# Mutating a nanobody against a Vibrio OmpA family protein

The target is an OmpA family protein from Vibrio, possibly a single domain of it. The site is a helical surface that mixes hydrophobic and charged side chains, and the binder is a 118-residue nanobody. All structures and binding effects here come from computation, not measurement.

Target sequence: VSDIYALLNIDNQFAVDSAEIHPKYMGHLAEAAYILRDHPNLSLVVTGHADATGTPDYNQKLAQARAEQVKRYLTVFGITSERVTTKSVGDNLPLYEGETSAVRLTNRRVSIEVISPNSDSDSSINRNPTAGGAL

Starting nanobody: EVQLVESGGGLVQAGGSLRLSCAASGSIDGILVRRWYRQAPGKQRELVASILIDGITFYVDSVKGRFTISRDNAENTLYLQMNSLKPEDTAVYYCWDLKYDGEPVEYWGQGTQVTVSS

The two are predicted to dock like this:
């Protein structure tokens, strides 16, 4: 599970005005999707982000498009669409404040949460109780 | 279209080493993930190691620290360096590529036998 989270949240940035998935990140999505096939209880929430340039309405739509592209490729690699929820926060949740090109790049991203719908199902490997407890 | 051919398997004593190679014919453009799998007699095929387009690697726990996946993109070749071999590593080893050019396509090699004697 921690490997899935890391794969989905590294190299997850976008170019200006773009929702195109970079080949590096597409490889991360493919590997994560293949691992997720072995973990059918997990689902994902993909949140799109934009930098602070442009209007709020424009940024909301661009951030959504970014989240939708990530969902599209996860589905292409075999994850059912019901396992992936998209949302957009536009430019409202920057990682860093500022107007430099480095700050803008960092904010042009998706962020992904890995969700277990059952609290008794650990979202990570649990090493203390036996794997065969209430599982 | 991609064809994968493994080589480098053989018989080796426990504690020994082997280096497997997987030569790919055809274009490597669009390859996102490359893997080694293995299948022991009477068992299901299992993942051994992955290397992603950007060089990130993953290993199954039973081989961590002993096996190393690597590649030579100029020669279109995938490698598995296997050290500190155990009888439990005895299996047919397969290379596997995931390519994307509008849809995902998986390519499998025919396999190479590794036998580790005690």
């Amino acid at each position: 599970v921690s490997d899935i989270y890391a794969l989905l949240n590294i190299d997850n940035q976008f170019a200006v005005d773009s929702a195109e998935i970079h080949p590096k990140y597409m490889g991360h999505l493919a590997e994560a999707a293949y691992i997720l096939r072995d973990h059918p209880n997990l689902s994902l929430v993909v949140t799109g982000h934009a930098d602070a340039t442009g209007t709020p309405d424009y940024n909301q739509k661009l951030a959504q498009a970014r989240a939708e592209q990530v969902k599209r490729y996860l589905t292409v690699f075999g994850i059912t669409s019901e396992r992936v929820t998209t949302k957009s926060v536009g430019d409202n949740l920057p990682l860093y404040e500022g107007e430099t090109s480095a700050v803008r790049l960092t904010n042009r991203r998706v962020s992904i949460e890995v969700i277990s719908p059952n609290s008794d199902s650990d979202s990570s490997i649990n090493r203390n109780p036996t794997a065969g407890g209430a599982l | 279209e991609v064809q994968l051919v493994e080589s480098g398997g053989g018989l080796v004593q426990a504690g020994g080493s082997l280096r497997l190679s997987c030569a790919a014919s055809g274009s490597i453009d669009g390859i996102l993930v490359r893997r080694w799998y293995r299948q022991a007699p009477g068992k299901q095929r299992e993942l051994v190691a992955s290397i992603l387009i950007d060089g990130i690697t993953f290993y199954v726990d039973s081989v961590k620290g002993r096996f190393t996946i690597s590649r030579d993109n100029a020669e279109n070749t995938l490698y598995l360096q296997m050290n500190s071999l155990k009888p439990e590593d005895t299996a047919v080893y397969y290379c596997w590529d995931l390519k994307y050019d509008g849809e995902p396509v998986e390519y499998w090699g025919q396999g190479t036998q590794v036998t580790v004697s005690s």

Numbering runs sequentially along each chain, without an antibody scheme. Mutated residues belong to the nanobody, and the partners they touch belong to the target. Each trial is compared with the current lead, initially the starting nanobody.

## Trial 1: I53V and L98I

Ile53 in CDR2 rests on target Pro23, while Leu98 in CDR3 lies against Tyr34 and Phe77. Mutating both brings a large predicted loss, with no reliable binding geometry. Both replacements stay hydrophobic, so shorter reach at 53 or shifted branching at 98 may be responsible.

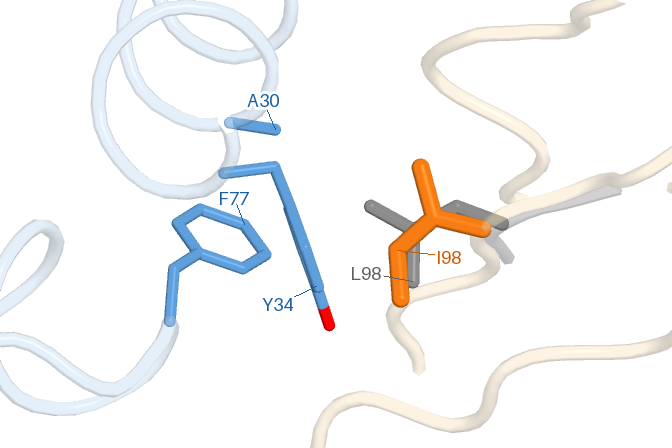
L98I near target Ala30, Tyr34 and Phe77, with the old side chain gray, the new one orange and target residues blue. Here and below, any dashes link polar atoms that lie close in one sampled model; the discussion ignores those that don't recur across predictions.

## Trial 2: V33L and Y100D

Val33 in CDR1 touches target Glu31, and Tyr100 in CDR3 covers Met26, Tyr73, Val76 and Phe77. The variant is predicted to bind far worse, and its placement is uncertain. Aspartate plausibly suits that hydrophobic patch poorly, though Leu33 may contribute.

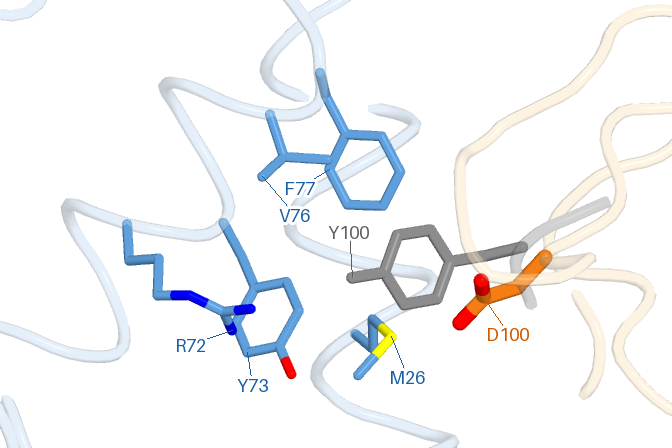
Y100D, overlaid on the earlier pose, near target Met26, Tyr73, Val76 and Phe77.

## Trial 3: R35Q and F58Y

Arg35 in CDR1 forms a salt bridge with target Glu31, and Phe58 in CDR2 contacts Asp3, Leu7 and Glu31. These mutations are predicted to destabilize the complex severely, leaving no dependable model. Neutral glutamine cannot preserve the salt bridge, and tyrosine's added hydroxyl may also fit badly.

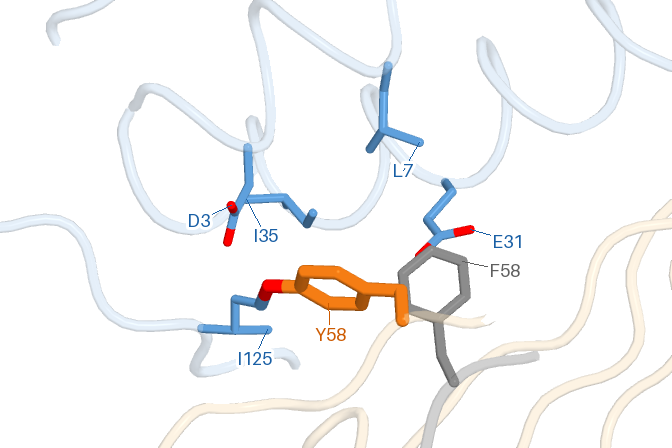
F58Y near target Asp3, Leu7, Glu31 and Ile35.

## Trial 4: L98D and Y100I

Leu98 and Tyr100 both meet target Phe77, with the leucine also reaching Tyr34 and the tyrosine Met26, Tyr73 and Val76. The result is a large predicted loss and an unresolved interface. Adding a charge while removing a ring probably weakens this hydrophobic packing.

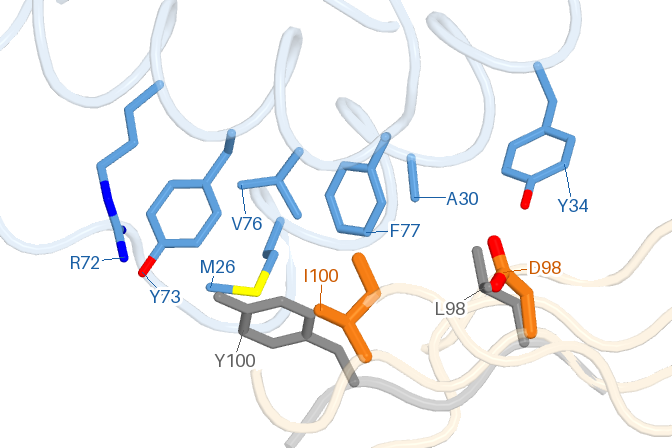
L98D and Y100I, overlaid on the earlier pose, near target Tyr34, Tyr73, Val76 and Phe77.

## Trial 5: L98H and Y100W

The same two residues, which span the target surface from Tyr34 to Tyr73, both become aromatic. Predicted binding is far worse, with no convincing arrangement of the chains. Histidine may be too polar or tryptophan too bulky.

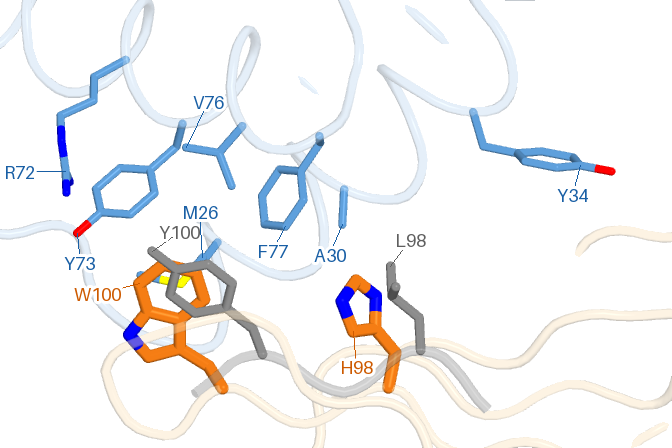
L98H and Y100W near target Met26, Tyr34, Tyr73 and Phe77.

## Trial 6: V33I and I56F

Val33 sits against target Glu31, and Ile56 in CDR2 against His28. Together the mutations give a predicted gain, and the variant becomes the current lead.

Ile33 adds a contact with Ala30, while Phe56 keeps His28 and reaches Leu7 and Ile10. Nanobody Leu52 also picks up Gly27, although Phe58 loses Glu31. The larger side chains probably cover more hydrophobic surface, but their separate contributions are unknown.

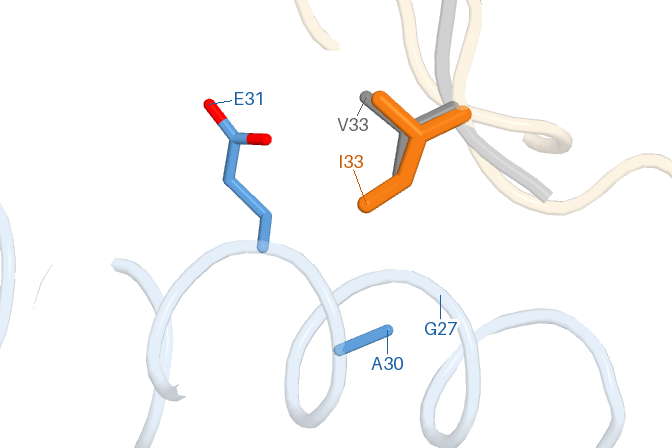
V33I near target Gly27, Ala30 and Glu31.

## Trial 7: D54S and F58L

Asp54 in CDR2 touches target Lys24 and hydrogen-bonds to His28, but lies near the similarly charged Asp11. Phe58 now contacts only Asp3. This pair is predicted to stabilize the complex and is carried forward in the current lead.

Ser54 retains the Lys24 contact and the His28 hydrogen bond without the negative charge. Leu58 touches both Asp3 and Glu31. Reduced repulsion, a better fit at 58, or both could explain the gain.

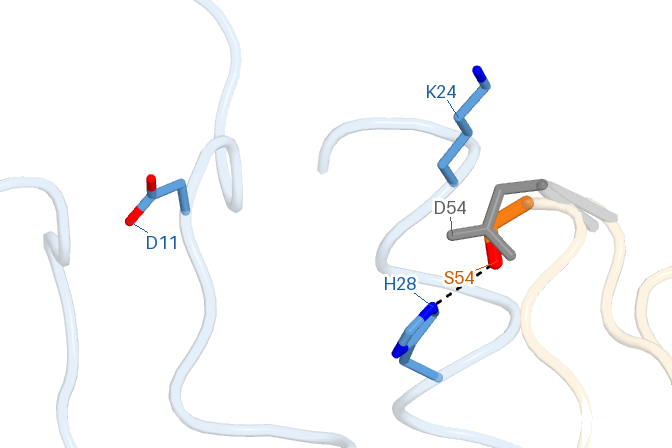
D54S near target Asp11, Lys24 and His28.

## Trial 8: Y100F and P104S

In the current lead, Tyr100 contacts target Tyr73, Val76 and Phe77, and Pro104 in CDR3 shares the last two. The variant is predicted to bind worse.

Phe100 no longer reaches Tyr73, and Ser104 only grazes Phe77. Nanobody Leu98 also loses Phe77, while Ile53 gains Lys24. Thinner coverage of the hydrophobic patch is the likely cost.

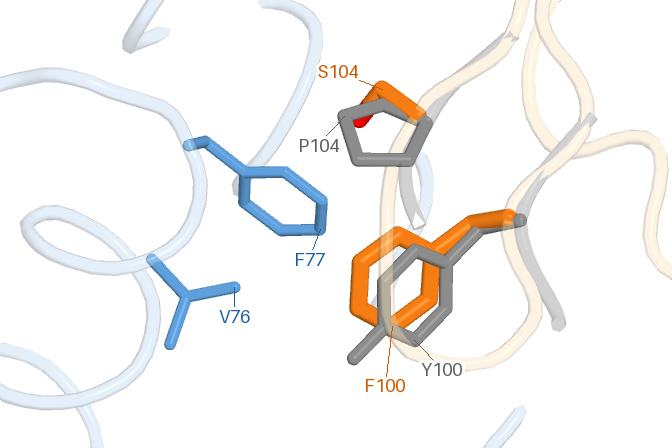
Y100F and P104S near target Val76 and Phe77, with the old binder overlaid on the new pose.

## Trial 9: L32F and S54T

Leu32 in CDR1 nestles against target Met26, Gly27 and Phe77, while Ser54 touches Lys24 and hydrogen-bonds to His28. A large predicted loss follows, and the nanobody cannot be placed reliably. Either enlarged side chain might crowd the helix.

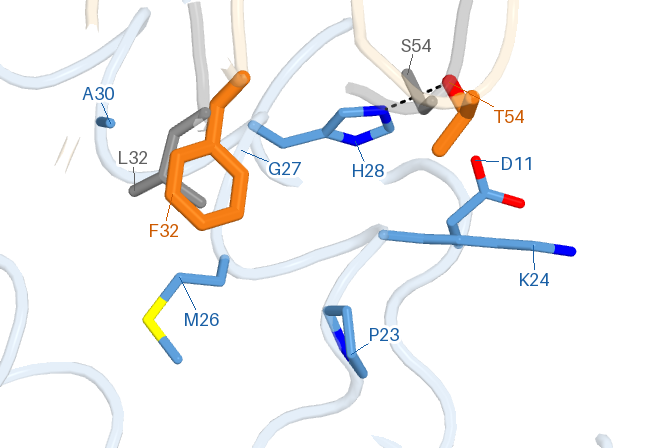
L32F and S54T near target Lys24, Met26, Gly27 and His28.

## Trial 10: L32G and S50Q

Leu32 links target Met26 and Gly27 with Phe77, and Ser50 in CDR2 hydrogen-bonds to Glu31. Replacing them is predicted to destabilize the complex greatly, and no trustworthy model emerges. Glycine removes leucine's packing surface, while glutamine may be too long for serine's place.

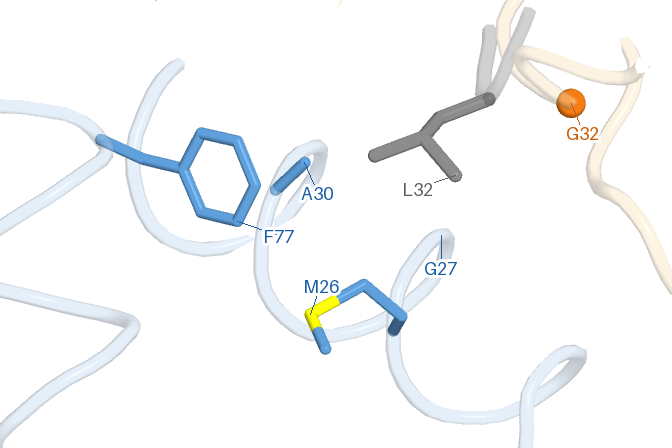
L32G, overlaid on the earlier pose, near target Met26, Gly27, Ala30 and Phe77.

## Trial 11: I33N and R35G

Ile33 lies against target Ala30 and Glu31, and Arg35 supplies the salt bridge to Glu31. The outcome is a predicted loss.

Asn33 touches Gly27 and hydrogen-bonds to its backbone and to Glu31, but Gly35 makes no lasting contact. Elsewhere on the nanobody, Lys64 gains a salt bridge to Asp3, Phe56 touches Ile10 and Leu98 loses Phe77. The new interactions apparently fall short of replacing the old, though they may explain why removing Arg35 costs less here than in trial 3.

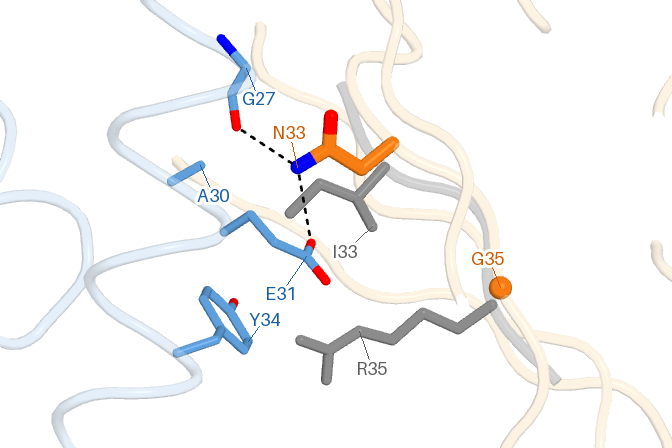
I33N and R35G near target Gly27, Ala30 and Glu31.

## Trial 12: I53F and F56R

Ile53 now only brushes target Pro23, Lys24 and Gly27, whereas Phe56 rests on Leu7 and His28. The variant is predicted to bind far worse.

Phe53 settles against Pro23 and Lys24, but Arg56 merely skims Ala6, Ile10 and His28. Nanobody Leu52 loses Gly27, and Ser54 loses Lys24. A charged chain probably suits the surface around Leu7 poorly, although Phe53 could also displace its neighbours.

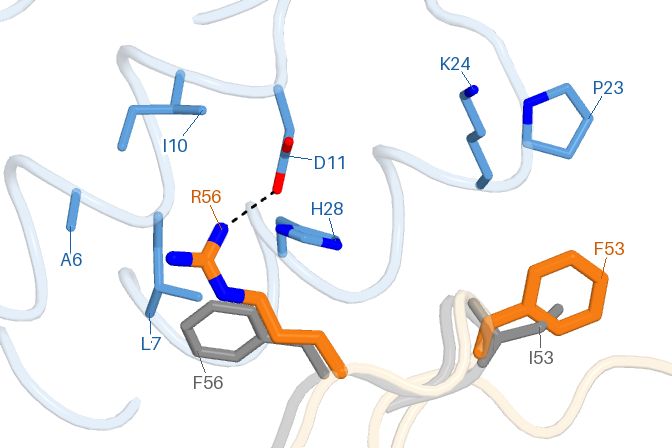
I53F and F56R near target Leu7, Ile10, Pro23, Lys24 and His28.

## Trial 13: P104L and E106P

Pro104 contacts target Val76 and Phe77, while Glu106 in CDR3 lies against Tyr34 and hydrogen-bonds to it. These mutations produce a large predicted loss.

Leu104 trades Val76 for Tyr34, and Pro106 has no persistent partner. Nanobody Leu32 and Leu52 both lose Gly27, and Ser50 loses its hydrogen bond to Glu31. Such scattered changes suggest that relocating the proline reshapes CDR3 and shifts the whole binder.

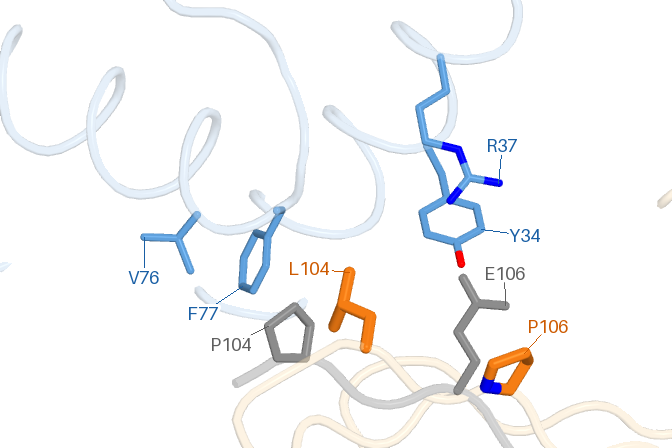
P104L and E106P near target Tyr34, Arg37, Val76 and Phe77.

## Trial 14: F56W and L58N

Phe56 contacts target Leu7 and His28, and Leu58 contacts Asp3 and Glu31. Predicted binding is essentially unchanged, so the current lead stays.

Trp56 spreads over Ala6, Leu7 and Ile10 but gives up His28, while Asn58 just grazes Asp3. Broader packing at 56 may offset a loss at 58, or both mutations may be nearly neutral.

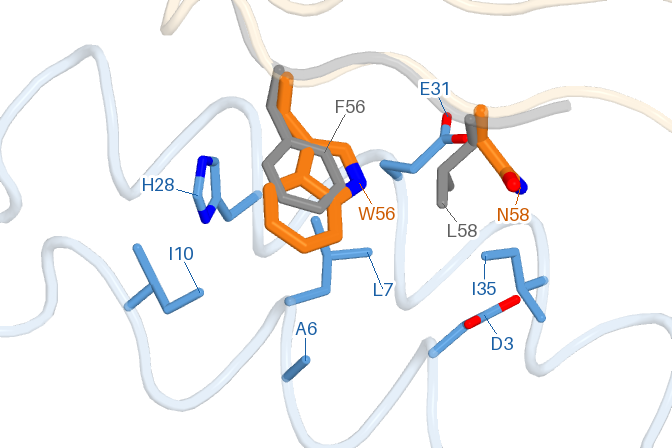
F56W and L58N near target Asp3, Ala6, Leu7, Ile10 and His28.

## Trial 15: W96V and P104W

Trp96 in CDR3 leans on target Tyr34, and Pro104 on Val76 and Phe77. The pair is predicted to destabilize the complex sharply, leaving its geometry in doubt. Valine may be too short to reach Tyr34, and tryptophan too large for proline's space.

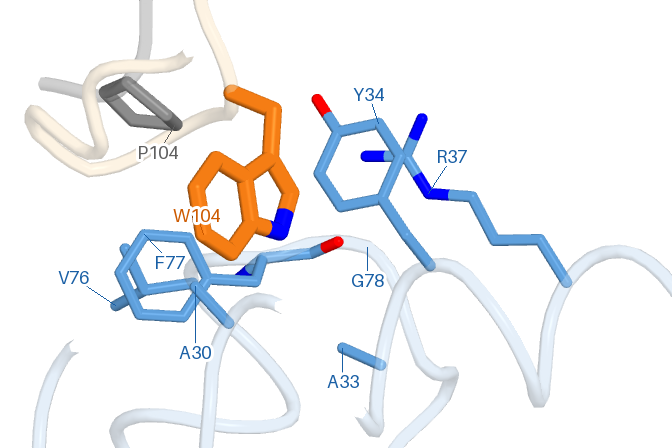
P104W, overlaid on the earlier pose, near target Tyr34, Val76 and Phe77.

## The final design

The best design comes from trial 7 and carries V33I, D54S, I56F and F58L. It is predicted to bind far better than the starting nanobody, and its interface is modelled with confidence.

Final sequence: EVQLVESGGGLVQAGGSLRLSCAASGSIDGILIRRWYRQAPGKQRELVASILISGFTLYVDSVKGRFTISRDNAENTLYLQMNSLKPEDTAVYYCWDLKYDGEPVEYWGQGTQVTVSS

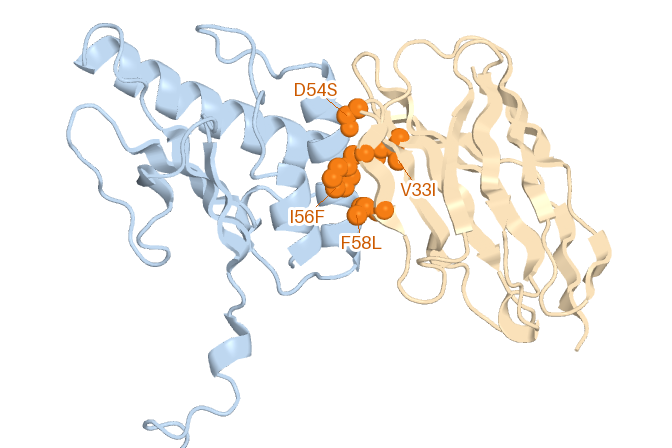
The final complex, with the target pale blue, the binder pale orange and the side chains that differ from the start as orange spheres.

## What this target wants from a binder

Because the mutations come in pairs, each single-position preference is an inference. The predictions favor close hydrophobic coverage of target Tyr34, Val76 and Phe77 by the binder's Leu32, Trp96, Leu98, Tyr100 and Pro104, with Glu106 hydrogen-bonding to Tyr34. Every trial that alters this group gives a predicted loss, even when the replacements are conservative.

At target Glu31, the predictions favor a positive partner, Arg35, and a small hydrogen-bond donor, Ser50, flanked by hydrophobic Ile33 and Leu52. Binder position 54 appears to suit a small, neutral side chain that hydrogen-bonds to target His28. Position 56 suits an aromatic ring against target Leu7, while 58 accommodates leucine and, alongside Trp56, asparagine.

The changes to avoid are adding charge against the hydrophobic patches, placing an acid near target Asp11, removing the salt bridge to target Glu31, and reshaping the binder's CDR3.